Sequence variants of a minibinder against a Flavobacterium thioredoxin family protein

The target is a thioredoxin family protein from Flavobacterium.

Target sequence: MKQLKTFFFIVITMSLCSASSISGGNDELVIVKKAKDTNKYIAVYFSGSDWCSICHVFKKEFVEQKEIATILGTDYVYYNADFPQRKKLAKEIAITNDAIAEKLNPNGIFPLLVIADENLNVRKIITKVMGYDKGLLALKASVKK

Starting binder sequence: MKELRELLEIVENLIENVEEGLQFDYRVLLRAIRAVPDRRIRRHFERIFRRRMKRVRRAKSLRERKRESLKALREMRREAKRFLG

Co-folded model of the target and the binder:
């Protein structure tokens, strides 16, 4: 009973379809392919754009600060995984974000900035509570060598 | 009972994060509730979820949202512990 139910949940597949009409699992995610191609770790910002007011504060105070944004844009494969509760995302985006969250934010905590390797293994979690200086230090230290 | 222990672990983690001022996606909690195989227990938690999340969604401030979120999670923690013995 438990094994069958767990197996059923795991079977949900996600696809990032290309012009080639290929349906793939989450191991074919664009951010994963880009991370491998550019030899960079992945930085995912988890937001709830229409319900998470402290996400907007973290975005303004950290993610969008000039030095932070530069590091995220140049030294990482950056992705904002948004999880709205009122508006609907395009189906493909919603599936992609759910696949990412399953690996990088399974408890659904917001806001988070999660650093992962090209296999979606978590390497560092940067939180609002750390503050700017500690967050910047952690972000610099986590860049793939 | 495995799934109910997993629900309790998720709820305890969410309490810690909400106490520190973070927020959570209610759909993670709903998935954990729906994974419980015992229909009576599952429906019990679904009823708590619907009632409590209505209050969370209606909150008009960060302080109110935090308070209502903790009330919801603490009720779920108490009830999960009761069923687990």
């Amino acid at each position: 009973m438990k094994q069958l139910k767990t197996f059923f949940f795991i079977v949900i597949t996600m696809s990032l379809c290309s012009a080639s009409s290929i349906s793939g699992g989450n191991d074919e995610l664009v951010i994963v392919k880009k991370a491998k191609d550019t030899n960079k770790y992945i930085a995912v910002y988890f937001s709830g754009s229409d319900w998470c007011s402290i996400c907007h504060v973290f975005k303004k105070e950290f993610v969008e600060q000039k030095e932070i944004a530069t590091i995220l844009g140049t030294d990482y494969v950056y992705y904002n995984a948004d999880f709205p509760q009122r508006k609907k995302l395009a189906k493909e985006i919603a599936i992609t974000n759910d696949a990412i969250a399953e690996k990088l934010n399974p408890n659904g905590i917001f806001p988070l900035l999660v650093i992962a390797d090209e296999n979606l293994n978590v390497r560092k979690i940067i939180t609002k509570v750390m503050g700017y200086d500690k967050g910047l230090l952690a972000l610099k230290a986590s860049v793939k060598k | 009972m495995k799934e109910l222990r997993e629900l309790l672990e998720i709820v305890e983690n969410l309490i810690e994060n909400v106490e520190e001022g973070l927020q959570f996606d209610y759909r993670v909690l709903l998935r954990a509730i729906r994974a419980v195989p015992d229909r009576r227990i599952r429906r019990h938690f679904e009823r708590i979820f619907r009632r409590r999340m209505k209050r969370v969604r209606r909150a008009k401030s960060l302080r109110e949202r935090k308070r209502e979120s903790l009330k919801a999670l603490r009720e779920m923690r108490r009830e999960a512990k009761r069923f687990l013995g």

All structures and changes in binding described here are computational predictions, and none has been confirmed by measurement.

With G21M, the binder likely ranks alongside the starting design, which remains the parent sequence. Binder Gly21 lies in a loop and only grazes target Ile54, and methionine does no more. Elsewhere, the hydrogen bond from binder Asn13 to target Asn107 disappears at no apparent cost.

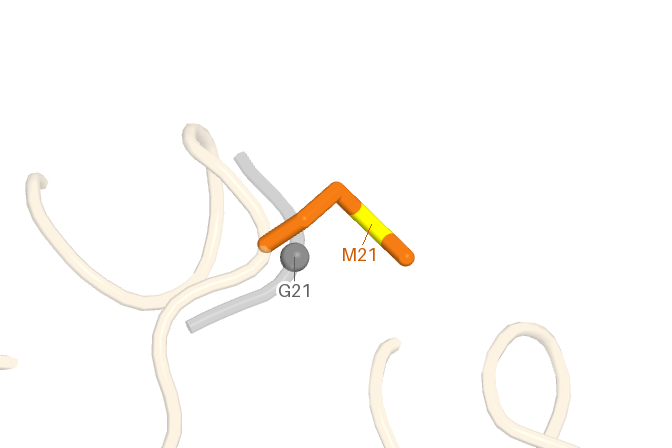
The G21M site, with no target residue near enough to be drawn; close-ups show the old side chain in gray, the new one in orange and target residues in blue. Each close-up shows one of several predicted models, with close polar atoms joined by dashes; the discussion ignores those that don't recur across predictions.

Once N13Q is made, the predicted interaction with the target is preserved, and the parent sequence stays as it is. Asn13, in binder helix 1, hydrogen-bonds to target Asn107, whereas the longer glutamine merely brushes target Thr6 and Asn107. This bond has now been lost twice without a penalty, which suggests that it contributes little.

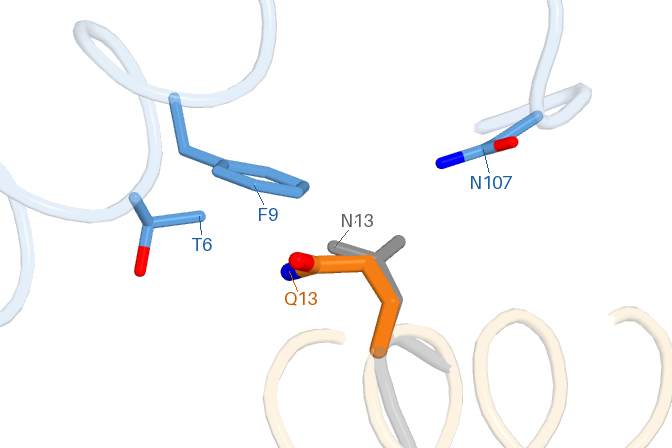
N13Q beside target Thr6, Phe9 and Asn107, with the old binder laid onto the new pose.

The predicted effect of G21W/V28I on binding is negative. In the parent sequence, Val28 of helix 2 rests against target Asn107, and Gly21 lies at the fringe of the interface. The variant cannot be placed reliably on the target, so its contacts are unknown. Both mutations add bulk, and either could be responsible.

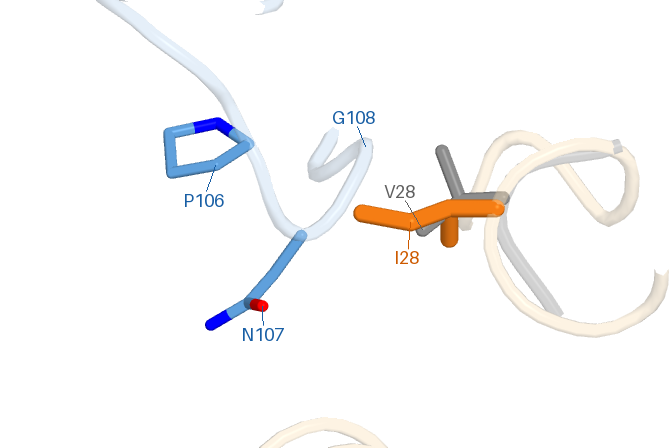
V28I near target Pro106, Asn107 and Gly108, with the variant laid onto the parent pose.

The modelled interaction between the target and the V28Q variant suffers greatly. Again there is no dependable bound arrangement, but this time the result belongs to binder position 28 alone. Glutamine is longer and more polar than valine, so the spot against target Asn107 probably suits a compact, nonpolar side chain.

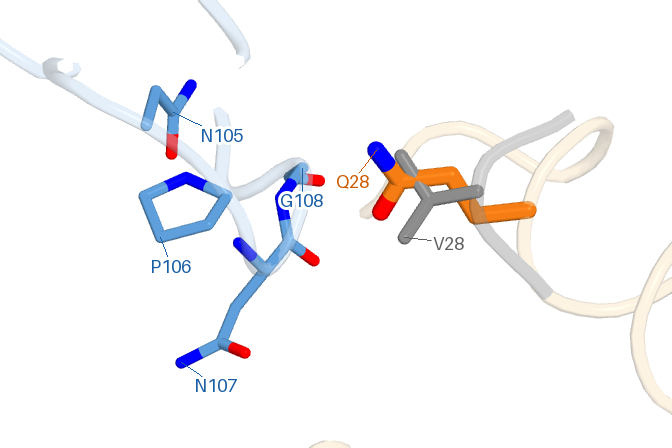
V28Q with target Asn105, Pro106, Asn107 and Gly108.

With R27F, the binder likely ranks far below the parent sequence. Arg27, in binder helix 2, donates a hydrogen bond to the backbone of target Pro84. A phenyl ring has no donor to offer a carbonyl oxygen, which may be why the variant finds no well-defined position on the target.

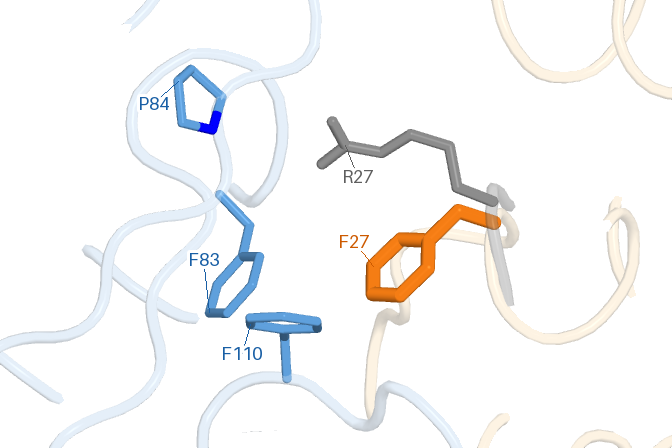
R27F near target Phe83, Pro84 and Phe110, with the variant superimposed on the parent pose.

Once D25L/L62F is introduced, the computed interaction is severely undermined. Binder loop residue Asp25 lies against target Phe110 and shares a main-chain hydrogen bond with target Gly108, while Leu62 of binder helix 4 meets target Ile54. The variant yields no trustworthy complex, and the loss of the carboxylate cannot be separated from the arrival of the aromatic ring.

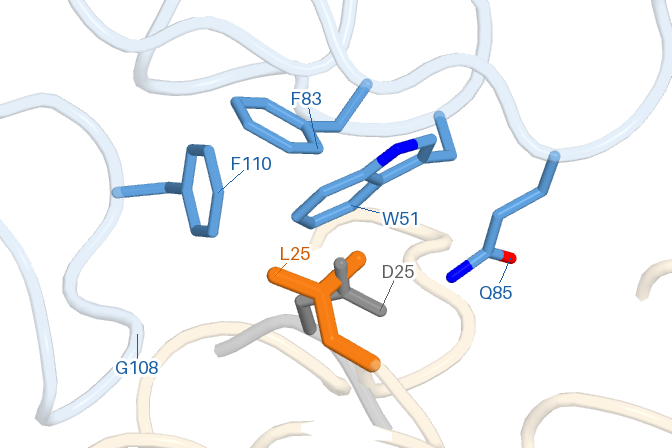
D25L among target Trp51, Phe83, Gln85, Gly108 and Phe110.

The effect of N17A on binding is predicted to be strongly positive, and this variant becomes the parent sequence. Both asparagine and alanine at this helix 1 position contact target Ile109. With alanine, binder Leu14 also reaches that isoleucine and binder Arg27 settles against target Gln85, although binder Asn13 loses its hydrogen bond to target Asn107. A plausible reading is that a methyl group suits the hydrocarbon side chain of isoleucine better than an amide, whose polar atoms are costly to shield from water. Its smaller size may also let neighboring residues fit more closely.

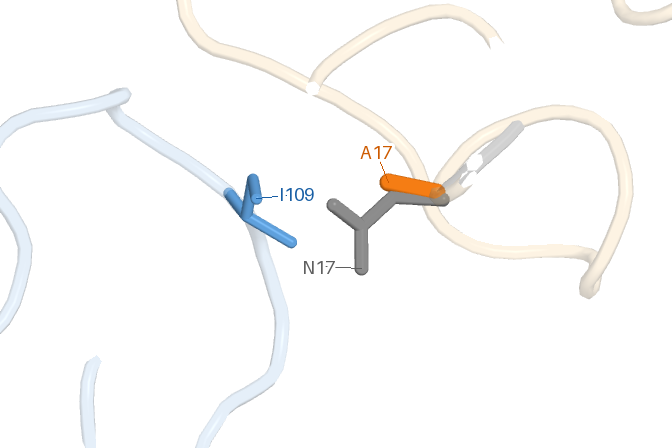
N17A against target Ile109, with the old binder laid onto the new pose.

The predicted interaction between the target and the I10S/N13T variant benefits, and both mutations are carried forward. In binder helix 1, Ile10 scarcely reaches target Asn107, but Ser10 forms a hydrogen bond with it. Binder Thr13 leans on the same target residue, as Asn13 does in the parent. Pairing a hydroxyl with the target's amide is an attractive explanation, though neither mutation is tested alone.

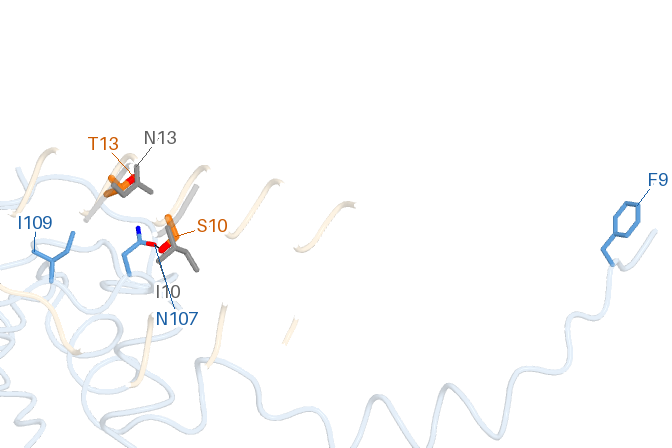
I10S and N13T with target Phe9, Asn107 and Ile109.

With F24Y/D25E, the binder is expected to rank far below the parent sequence. In the current parent, Asp25 contacts target Trp51 and Phe110, hydrogen-bonds to target Gln85 and keeps its main-chain bond to target Gly108. Glutamate retains all of these, and binder Tyr24, like Phe24, only skims target Trp51, Gly108 and Ile109. The one visible loss is the contact between binder Arg27 and target Gln85, so the contacts do not readily explain so large a drop.

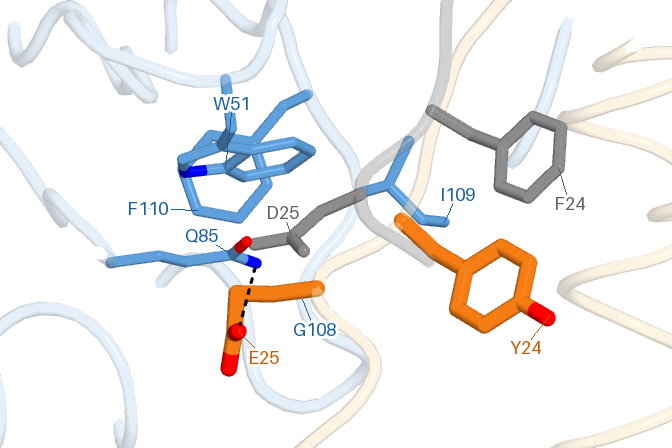
F24Y and D25E with target Trp51, Gln85, Gly108, Ile109 and Phe110.

Once D25N is made, the modelled interaction is greatly weakened. Asparagine keeps the main-chain bond to target Gly108 and the contact with target Phe110, but gives up target Trp51 and Gln85. The losses spread along the binder: Leu14 leaves target Asn107, Arg27 loses its bond to the backbone of target Pro84, and Val28 parts from target Gly108. Because asparagine is nearly the same shape as aspartate, the result points to the carboxylate itself, which may help organize the surrounding interface.

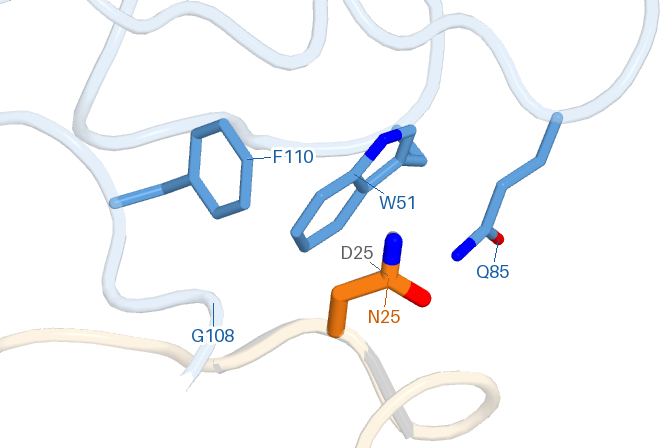
D25N beside target Trp51, Gln85, Gly108 and Phe110, with the old binder superimposed on the new pose.

The computed effect of D25H/R27H on binding is strongly negative. Binder His25 stays close to target Trp51, Gln85 and Phe110 and retains the main-chain bond, but it no longer hydrogen-bonds to the glutamine. Binder His27 makes no lasting contact, whereas the longer arginine reaches target Pro84 and Gln85. Polar interactions vanish at both positions, so this variant alone cannot apportion the loss.

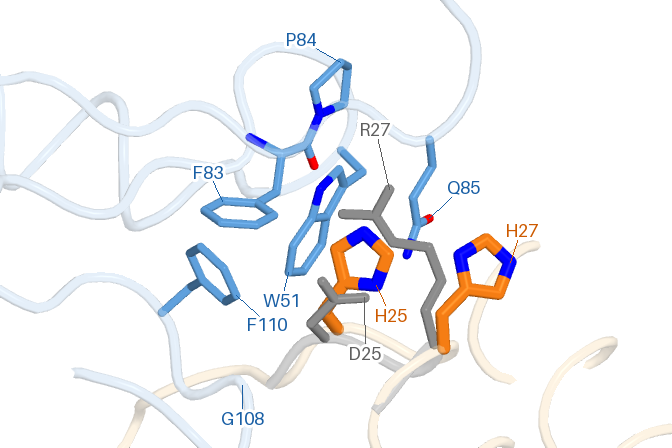
D25H and R27H near target Trp51, Phe83, Pro84, Gln85, Gly108 and Phe110, with the old binder laid onto the new pose.

The interaction between the target and the single D25H variant is predicted to suffer heavily. Histidine touches target Trp51, Phe83, Gln85 and Phe110, yet the hydrogen bond to the glutamine is missing. Binder Arg27, though unmutated, loses its hold on target Pro84 and Gln85. Replacing binder Asp25 is therefore enough to disturb the arginine, and wider contact from a ring apparently does not compensate.

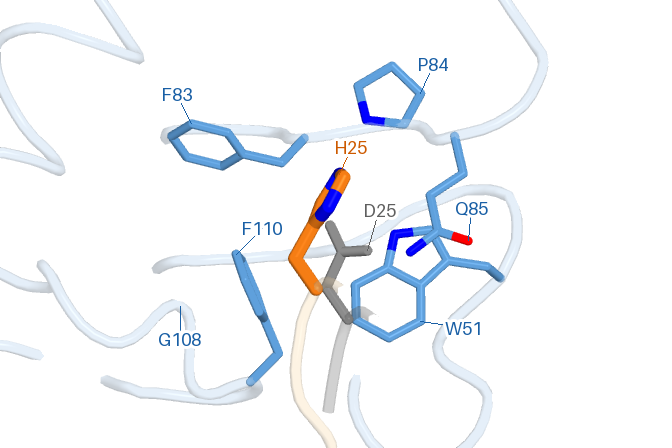
D25H with target Trp51, Phe83, Pro84, Gln85, Gly108 and Phe110.

With T13I/Q23E, the binder likely ranks level with the parent sequence, and neither mutation is kept. Binder Ile13 sits against target Asn107 just as threonine does. In the binder loop, Gln23 contacts target Ile54 and pairs its main chain with that of target Phe110. Glutamate preserves both interactions, adds contact with target Cys52 and hydrogen-bonds to the backbone of target Ser53 and Ile54. A longer list of contacts thus need not mean stronger predicted binding.

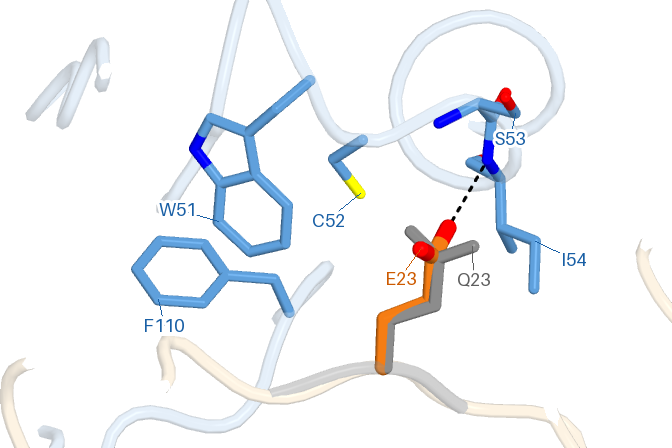
Q23E beside target Trp51, Cys52, Ser53, Ile54 and Phe110, with the old binder laid onto the new pose.

Once A32R/R65L is introduced, the predicted interaction is strengthened, and the variant becomes the new parent sequence. Ala32 of binder helix 2 has no stable contact with the target, but arginine is long enough to hydrogen-bond to the backbone of target Pro106. Position 65, in binder helix 4, makes no persistent contact with either side chain. Binder Gln23 also gains bonds to the backbone of target Ser53 and Ile54. The new arginine offers the most direct explanation, but an indirect contribution from R65L cannot be excluded.

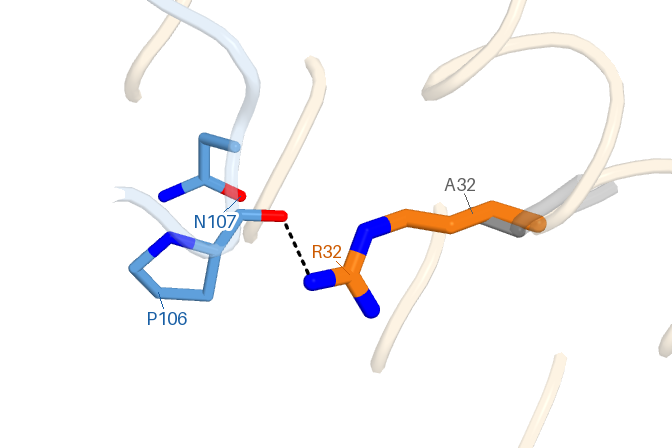
A32R with target Pro106 and Asn107.

The expected effect of L62H on binding is neutral, and the parent sequence keeps its leucine. Both side chains at this helix 4 position lie against target Ile54. The site appears to tolerate a more polar residue of moderate size that maintains the contact.

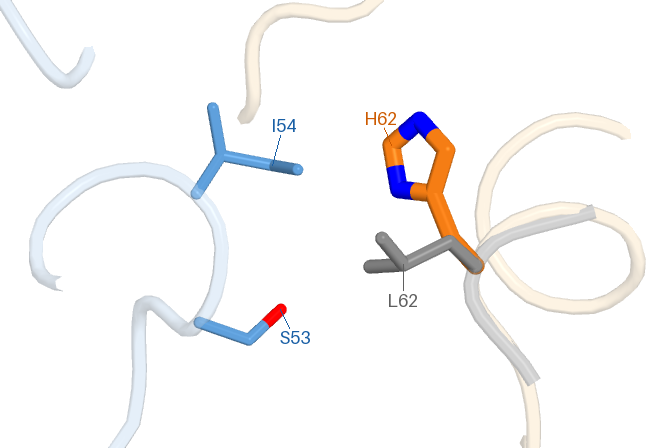
L62H with target Ser53 and Ile54.

The modelled interaction between the target and the R27M variant suffers. Binder Arg27 now hydrogen-bonds to the backbone of both Phe83 and Pro84 of the target and rests against target Gln85, while methionine holds none of them. Methionine is long and flexible, so reach alone seems insufficient without the hydrogen-bond donors of the guanidinium group.

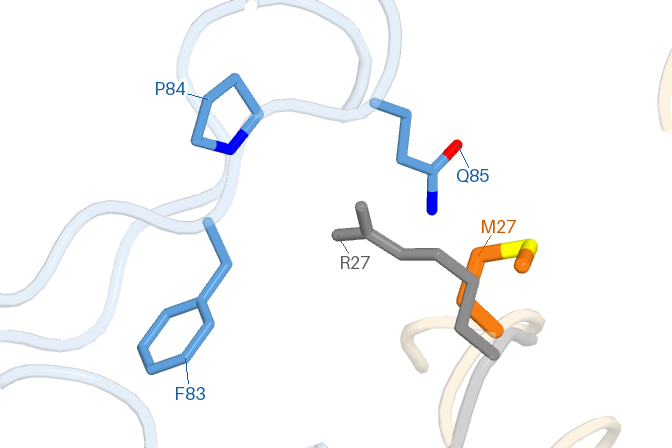
R27M with target Phe83, Pro84 and Gln85.

With D25V, the binder likely ranks far below the parent sequence. No reliable binding geometry emerges. Valine cannot reproduce the side-chain hydrogen bond to target Gln85, and its branching near the backbone may also distort the binder loop. Although target Trp51 and Phe110 flank this position, aromatic neighbors evidently do not make it a site for a hydrophobic residue.

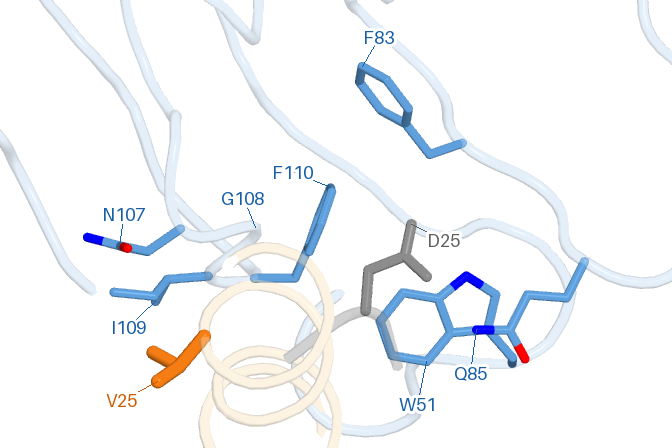
D25V near target residues including Trp51, Gln85, Gly108 and Phe110, with the variant laid onto the parent pose.

Once G21F/R27N is made, the computed interaction is undermined. Binder Phe21, like glycine, has only a glancing contact with target Ile54. Binder Asn27 loses the backbone bonds to target Phe83 and Pro84 and hardly reaches target Gln85. Asparagine can donate hydrogen bonds but is probably too short to do so here. This agrees with the other replacements of Arg27, although G21F may share in the loss.

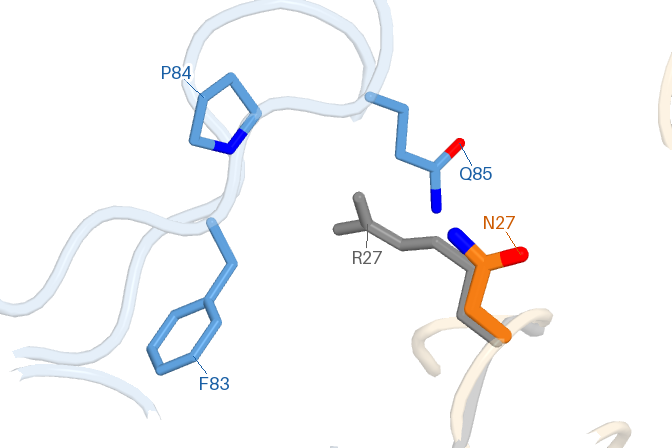
R27N with target Phe83, Pro84 and Gln85.

When D25L/L62F is made in the current parent sequence, the predicted interaction suffers greatly. As before, the variant has no credible placement on the target, so the accumulated mutations do not rescue this pair. Removing binder Asp25, with its bond to target Gln85, could account for the result, given the single mutations at that position. The effect of putting binder Phe62 next to target Ile54 remains unresolved.

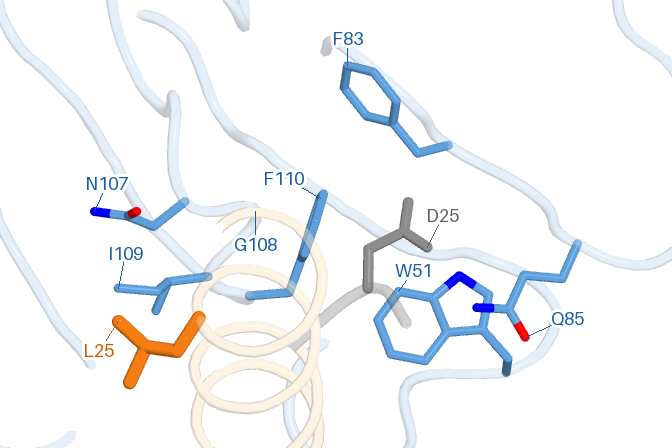
D25L near target residues including Trp51, Phe83, Gln85 and Phe110, with the variant superimposed on the parent pose.

The best design overall is I10S/N13T/N17A/A32R/R65L. It is predicted to bind far better than the starting design, and its interface is modelled with confidence.

Final binder sequence: MKELRELLESVETLIEAVEEGLQFDYRVLLRRIRAVPDRRIRRHFERIFRRRMKRVRRAKSLRELKRESLKALREMRREAKRFLG

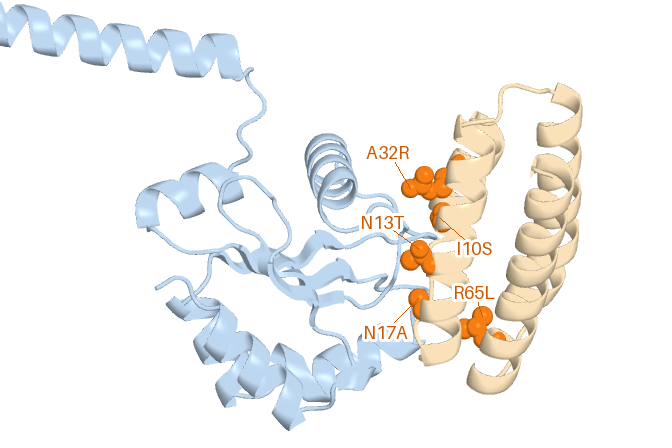
The whole final complex, with the target in pale blue, the binder in pale orange and side chains that differ from the start as orange spheres.

Against this target, the predictions favor a polar center formed by binder Asp25 and Arg27. Position 25 calls for a short carboxylate side chain that lies against target Trp51 and Phe110 and hydrogen-bonds to target Gln85. Position 27 calls for a long donor that reaches the backbone of target Phe83 and Pro84. Beside them, binder Gln23 and Asp25 pair their main chains with target Phe110 and Gly108, respectively.

Around this center, the predictions favor nonpolar contact with target Ile109, supplied by binder Leu14, Leu22 and a small Ala17, the clearest gain from a single mutation. Near target Asn107 they favor a compact Val28 and the combination of Ser10 with Thr13 in the binder. Binder Arg32, which reaches the backbone of target Pro106, is favored in combination with Leu65. Binder positions 13, 21, 23 and 62 accept some substitutions with little predicted change. The choices to avoid are an asparagine at position 17, a longer polar side chain at position 28, and replacement of Arg27 or Asp25, even by a change as conservative as aspartate to asparagine.